Client: The target is a polymerase beta nucleotidyltransferase domain-containing protein from Campylobacterales, possibly just one domain of it.

Target sequence: MFFDFIRKNHKIFYDIIFPMKKEEILNKLKELKPIYQQEGLEIVGLFGSYAKDNETEYSDIDIAYKLNYEEFSKKYVGGFSKLLRIDSIKDELKSIFKKEIDFVPDSNKKILKDIIYV

Starting minibinder: SEAKERRLRRLIRVFLKFLKKFLEELEELIEEEDGNEEEIEAKIIYFRYVKLDFLREVSEVLAQ

The predicted pose of the binder on its target:
């Protein structure tokens, strides 16, 4: 009865104590930025619902990137091989944040109007 | 082999995602009334570049 109350509310209690917040996402992105930049992929910033503070439990984390084409081409020469590496980086971010990632180039200026740069 | 099949499935999935995006963007350009012929041509050239590299990657997997 008391023990069952704690067990039933354990998930809700954990979600309240350890929420993934905009600030935590931004700090982690800042931490990751130099790592990917070494191979020529710049994490530009956070946009979408998390940047606008209207996210839900089920919202994707929307991240913008930019390629330094010369640097990225040192390891990923072909056009498709670049797409494969970008996809793998998206999966790495998904693993880090435990959330679906929408990982898009910064060439779409409409998406970037709400961006928080890192 | 199972490893070969998994790798091939990933190549196809990533290429299909790219193809979908390409078709959506091309449709938007075609629906515009003016001035986008150069943009359409550039997009088709880029698509061919990515497609050729995809086929090369597939060939490498099949040769394993």
């Amino acid at each position: 009865m008391f023990f069952d109350f704690i067990r039933k509310n354990h998930k809700i209690f954990y979600d309240i104590i350890f929420p993934m917040k905009k600030e935590e996402i931004l700090n982690k992105l800042k931490e990751l930025k130099p790592i990917y930049q070494q191979e020529g992929l710049e994490i530009v910033g956070l946009f979408g619902s998390y940047a606008k503070d209207n996210e839900t439990e089920y919202s994707d984390i929307d991240i913008a990137y930019k390629l330094n084409y010369e640097e990225f081409s040192k390891k990923y020469v072909g056009g498709f091989s670049k797409l494969l590496r970008i996809d793998s980086i998206k999966d790495e971010l998904k693993s880090i944040f435990k959330k679906e990632i929408d990982f898009v180039p910064d060439s779409n200026k409409k998406i970037l109007k709400d961006i928080i740069y890192v | 082999s199972e490893a070969k099949e998994r790798r091939l499935r990933r190549l196809i999935r990533v290429f299909l995602k790219f193809l979908k995006k390409f078709l959506e963007e091309l449709e938007e350009l075609i629906e515009e009334e003016d001035g986008n012929e150069e943009e359409i041509e550039a997009k088709i050239i880029y698509f061919r570049y990515v497609k050729l590299d995809f086929l090369r990657e597939v060939s490498e997997v099949l040769a394993q």

Consultant: All structures and binding changes here come from a model's assessment of predicted interfaces, not from measurement.

Client: What does D53A do to the binder?

Consultant: D53, on the binder's second helix, lies against target G78 and F80 and hydrogen-bonds to the backbone of G79, F80 and S81. The change is predicted to be harmful. Alanine only grazes F80, and although binder K17 gains a bond to target F103, binder Y49 and V50 each lose some contact. The aspartate probably caps the exposed backbone NH groups where a target helix begins, which a methyl group cannot do.

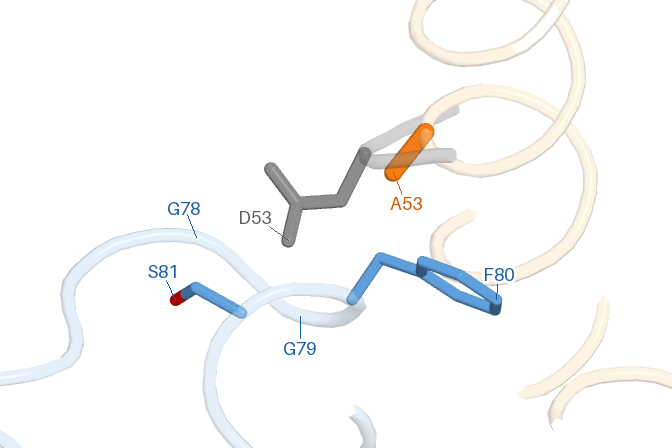
D53A beside target G78, G79, F80 and S81, with the old side chain gray, the new one orange and target residues blue. The close-ups each come from a single predicted structure, whose polar contacts are dashed; only those that persist from model to model count as bonds in the text.

Client: What about R10A/F18I, on the first helix?

Consultant: R10 forms a salt bridge with target D87 and a hydrogen bond to the L84 backbone, while F18 rests on target L83. Computed binding drops sharply, and the model cannot place the binder reliably. Losing a charged anchor and reshaping a hydrophobic contact could both contribute.

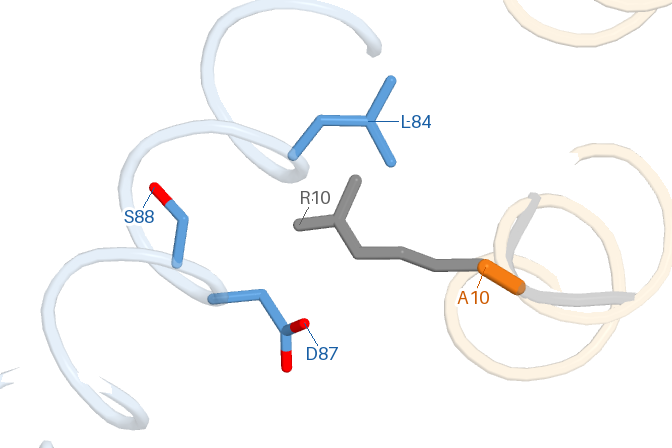
R10A overlaid on the lead's pose, with target L84, D87 and S88.

Client: And F15A/E57K?

Consultant: Both old residues touch target F80, and E57 also meets L84. The pair is predicted to be harmless, with no real gain, so the starting design remains the current lead. A15 still reaches F80, K57 lies against S81 and L84, and both K57 and binder D53 hydrogen-bond to S81. The large ring at 15 may be dispensable, unless the new bonds mask its loss.

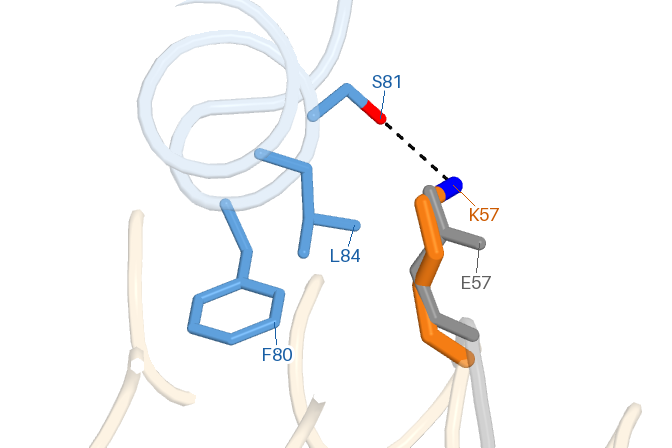
E57K with target F80, S81 and L84.

Client: How does R10S fare?

Consultant: It replaces the arginine that holds target D87 and the L84 backbone, and the calculation disfavors it. Serine keeps no stable contact, presumably being too short to span the gap and having no charge to pair with D87.

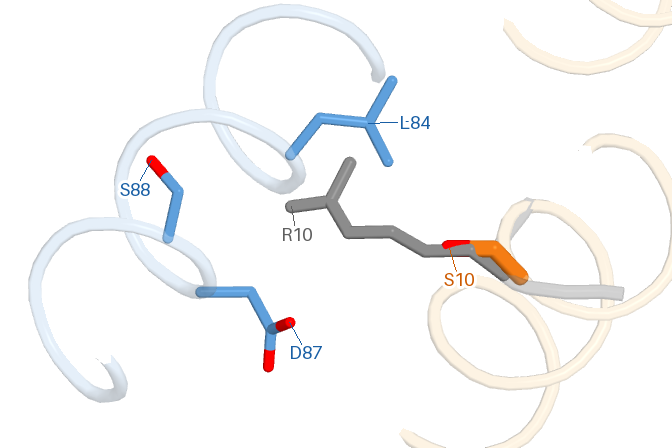
R10S with target L84, D87 and S88.

Client: Suppose we take L11W.

Consultant: L11, on the first helix, sits against target F80 and L84. With tryptophan, computed binding goes down. It touches the same residues, while binder V50 gains target L83 and binder E57 loses F80. The bulky indole may shift the surrounding packing, though the contacts alone leave the cause unclear.

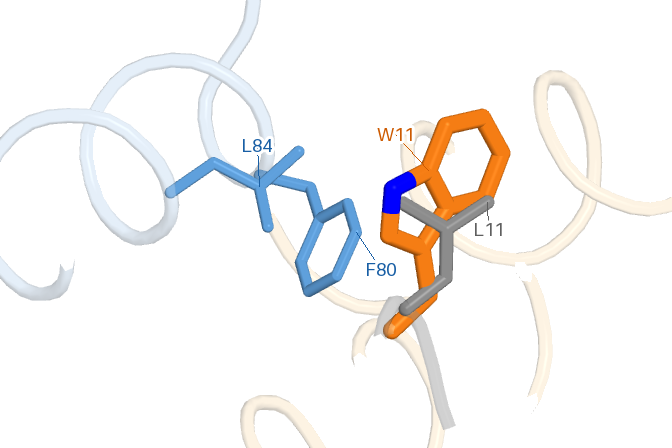
L11W with target F80 and L84.

Client: What happens with K17W?

Consultant: K17, also on the first helix, only brushes target K90. The calculation is indifferent to the change. Tryptophan just skims target L83, so it probably buries too little surface to matter.

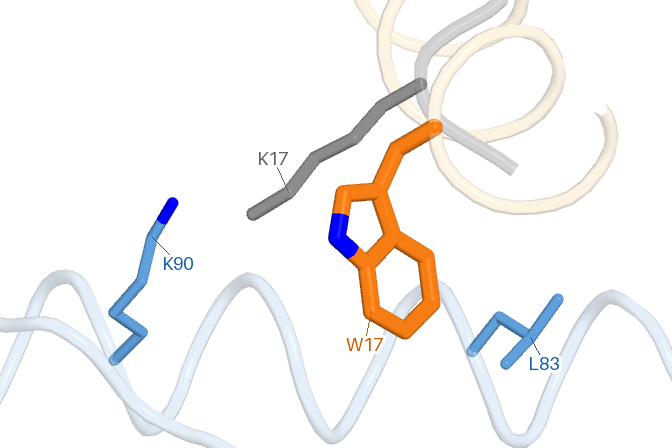
K17W with target L83 and K90.

Client: How about V14A/E57D?

Consultant: V14 nestles among target F80, L83, L84 and D87, and E57 touches F80 and L84. Shortening both is predicted to be very harmful, leaving no trustworthy binding arrangement. A cavity at the central position 14 is a plausible cause, but the aspartate's share cannot be separated.

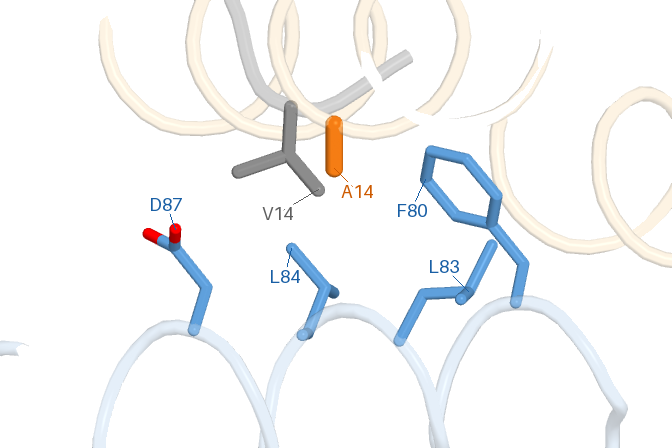
V14A with target F80, L83, L84 and D87.

Client: And R10Q?

Consultant: The arginine's links to target D87 and L84 are again at stake. Computed binding falls. Glutamine is longer than serine but likewise finds no lasting contact, suggesting that polarity is insufficient without arginine's reach and positive charge.

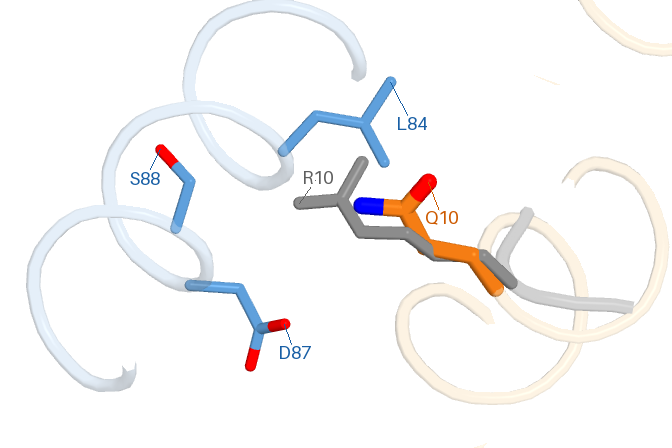
R10Q with target L84, D87 and S88.

Client: What does F54Y do?

Consultant: F54, on the second helix, presses against target F80. The calculation favors tyrosine, and this candidate becomes the current lead. The ring still meets F80, and no new hydrogen bond to the target appears. The hydroxyl may suit a partly exposed location, but the contacts do not explain the gain.

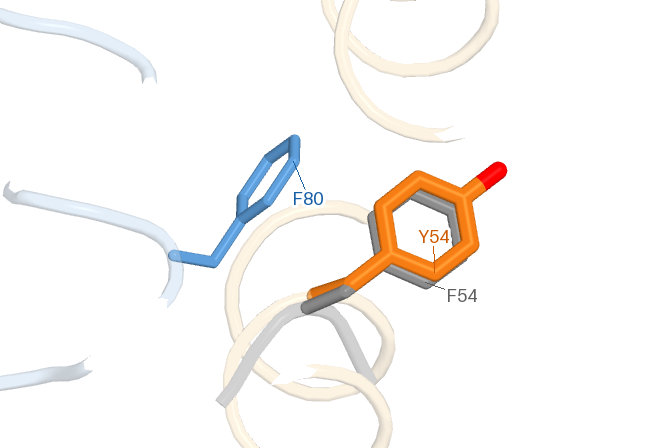
F54Y with target F80.

Client: With Y54 in place, what about R7T?

Consultant: R7, early in the first helix, has no consistent contact with the target. Computed binding stays about level, and the change is not kept. Threonine makes no regular contact either, as expected for a position outside the interface.

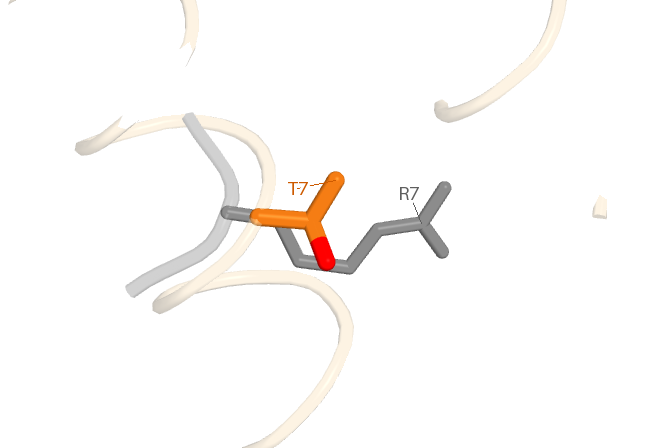
R7T, with no target residue near enough to draw.

Client: And R10D/Y49T?

Consultant: R10 holds target D87 and L84. Y49, on the second helix, lies along target G78 and G79 and hydrogen-bonds to the backbone of V77 and G79. The pair is strongly disfavored by the calculation. Neither replacement keeps a stable contact, and binder E57 loses L84. An acid at 10 could repel D87, although this candidate cannot apportion the loss.

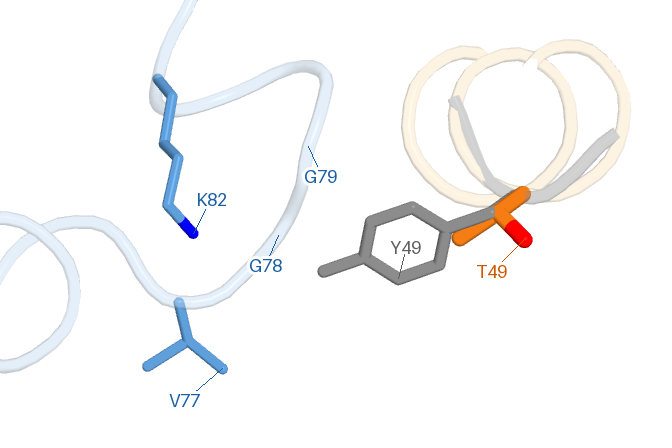
Y49T with target V77, G78, G79 and K82.

Client: What comes of V14W/F18W?

Consultant: V14 fits among target F80, L83, L84 and D87, with F18 alongside on L83. Computed binding goes down steeply, and no dependable placement emerges. Tryptophans a helical turn apart probably overcrowd this surface, though either might be responsible.

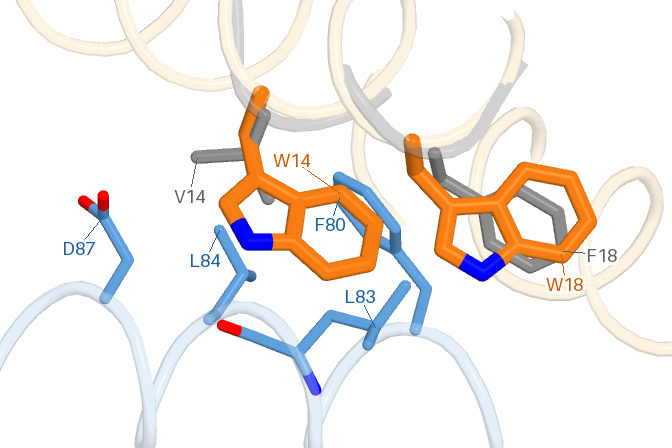
V14W/F18W overlaid on the lead's pose, with target F80, L83, L84 and D87.

Client: How does L11F compare?

Consultant: This replaces the leucine against target F80 and L84. It is predicted to be helpful and joins Y54 in the current lead. Phenylalanine keeps both contacts, while binder E57 loses L84. A single flat ring may fill the space better than leucine, without tryptophan's excess bulk.

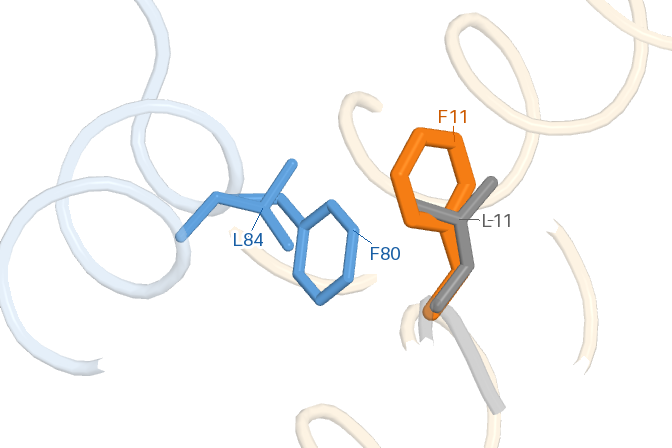
L11F with target F80 and L84.

Client: From there, what about F11H/F15I?

Consultant: F11 covers target F80 and L84, and F15 also meets F80. The pair is predicted to be severely harmful, with the binder's position left uncertain. Polar histidine may suit this oily patch poorly. Position 15 earlier accepted alanine alongside E57K, but branched isoleucine could bring its own problems.

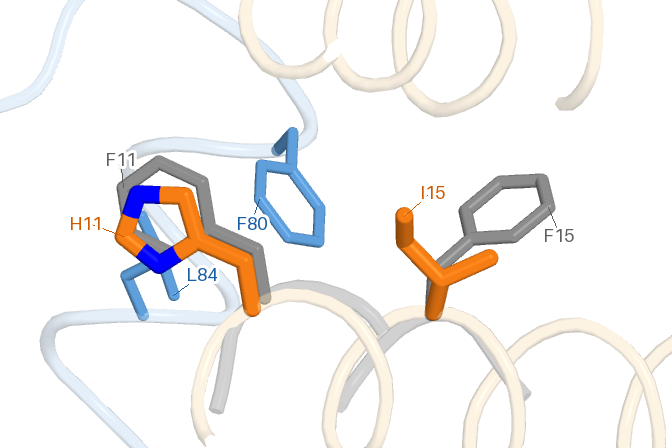
F11H/F15I overlaid on the lead's pose, with target F80 and L84.

Client: What does K17E/E57Q give?

Consultant: In the current lead, K17 has no persistent target contact and E57 touches target F80. Computed binding goes up, and both changes are carried forward. Q57 hydrogen-bonds to target S81, while E17 sits near the like-charged target D87. The new bond could explain the gain, but K57 also bonded to S81 in a candidate that gained nothing, so neither change can take the credit alone.

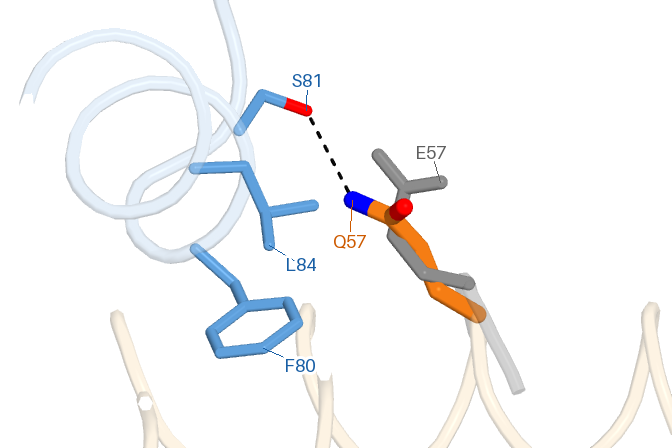
E57Q with target F80, S81 and L84.

Client: And K21Q?

Consultant: K21, further along the first helix, just grazes target P105. The change is predicted to be neutral and is not adopted. Glutamine brushes target N108 instead, so the position appears peripheral.

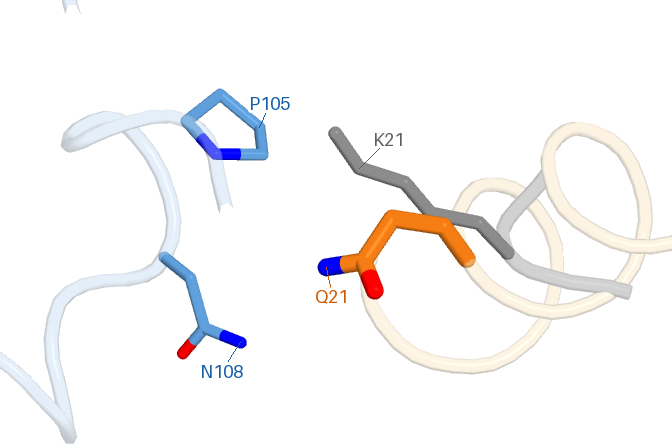
K21Q with target P105 and N108.

Client: What about Y49L?

Consultant: Y49 lies along target G78 and G79, bonds to the V77 and G79 backbone, and now also hydrogen-bonds to K82. Replacing it is predicted to be harmless, though not an improvement. Leucine keeps none of those contacts steadily. Perhaps they contribute little because water offers similar bonds at this edge.

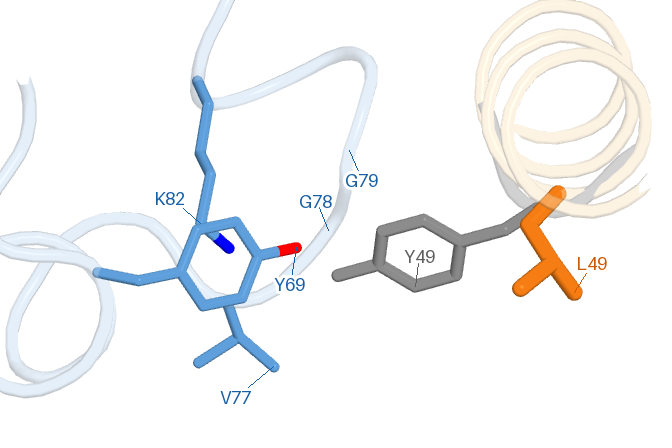
Y49L with target Y69, V77, G78, G79 and K82.

Client: And Y49T by itself?

Consultant: The same tyrosine contacts with target V77, G78, G79 and K82 are involved. Computed binding hardly moves, and the current lead keeps Y49. Threonine also has no lasting contact. That points to R10D as the main problem in R10D/Y49T, although the lead has changed since then.

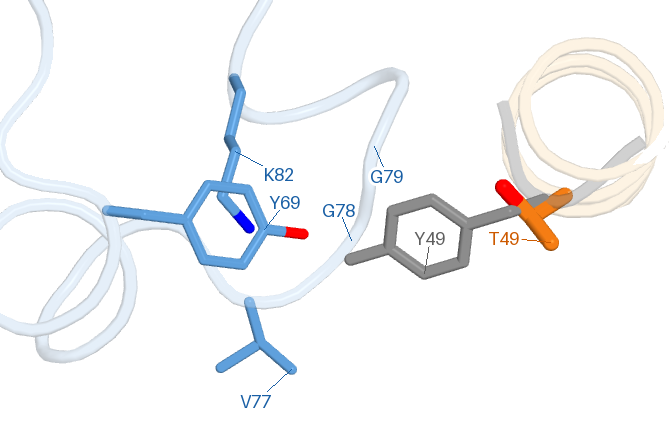
Y49T with target Y69, V77, G78, G79 and K82.

Client: What does F11A do?

Consultant: It removes the ring lying against target F80 and L84. The calculation disfavors it. Alanine still touches F80 but no longer reaches L84, probably leaving the patch underfilled.

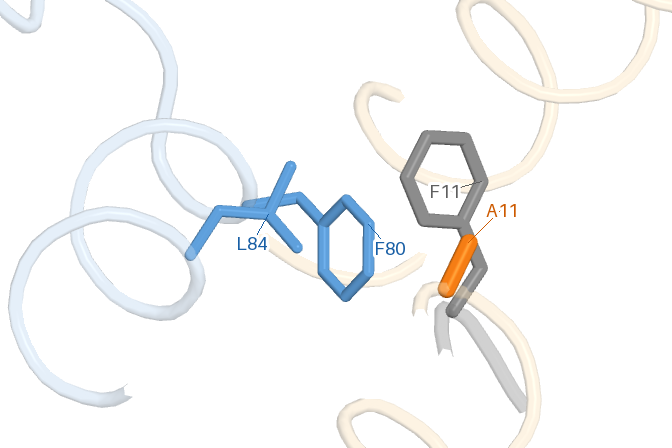
F11A with target F80 and L84.

Client: Which design comes out best overall?

Consultant: The one carrying L11F/K17E/F54Y/E57Q. Its computed binding is far better than the starting design's, and its interface is modelled with confidence.

Final sequence: SEAKERRLRRFIRVFLEFLKKFLEELEELIEEEDGNEEEIEAKIIYFRYVKLDYLRQVSEVLAQ

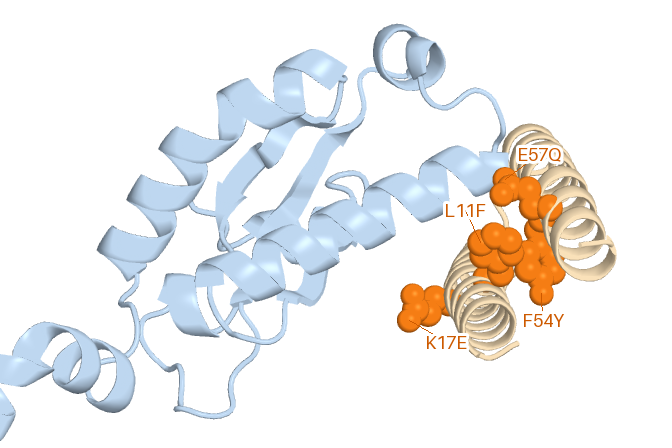
The whole final complex, with the target pale blue, the binder pale orange and side chains that differ from the start as orange spheres.

Client: So what does this target want from a binder?

Consultant: The predictions favor hydrophobic cover over target F80, L83 and L84, with polar anchors on either side. On the binder, that means aspartate at 53 for the G79 to S81 backbone, and arginine at 10 for D87, which binder R13 also pairs with. Between them, phenylalanine is preferred at 11 and tyrosine at 54. V14 and F18 look worth keeping, though they were changed only in pairs. Glutamine at 57 is favored together with glutamate at 17, while positions 7, 21 and 49 tolerate the replacements tried.

The calculations argue against short, neutral or acidic residues at 10, alanine at 53, and alanine or tryptophan at 11. They also disfavor tryptophans at both 14 and 18, shortening 14 and 57 together, and pairing histidine at 11 with isoleucine at 15.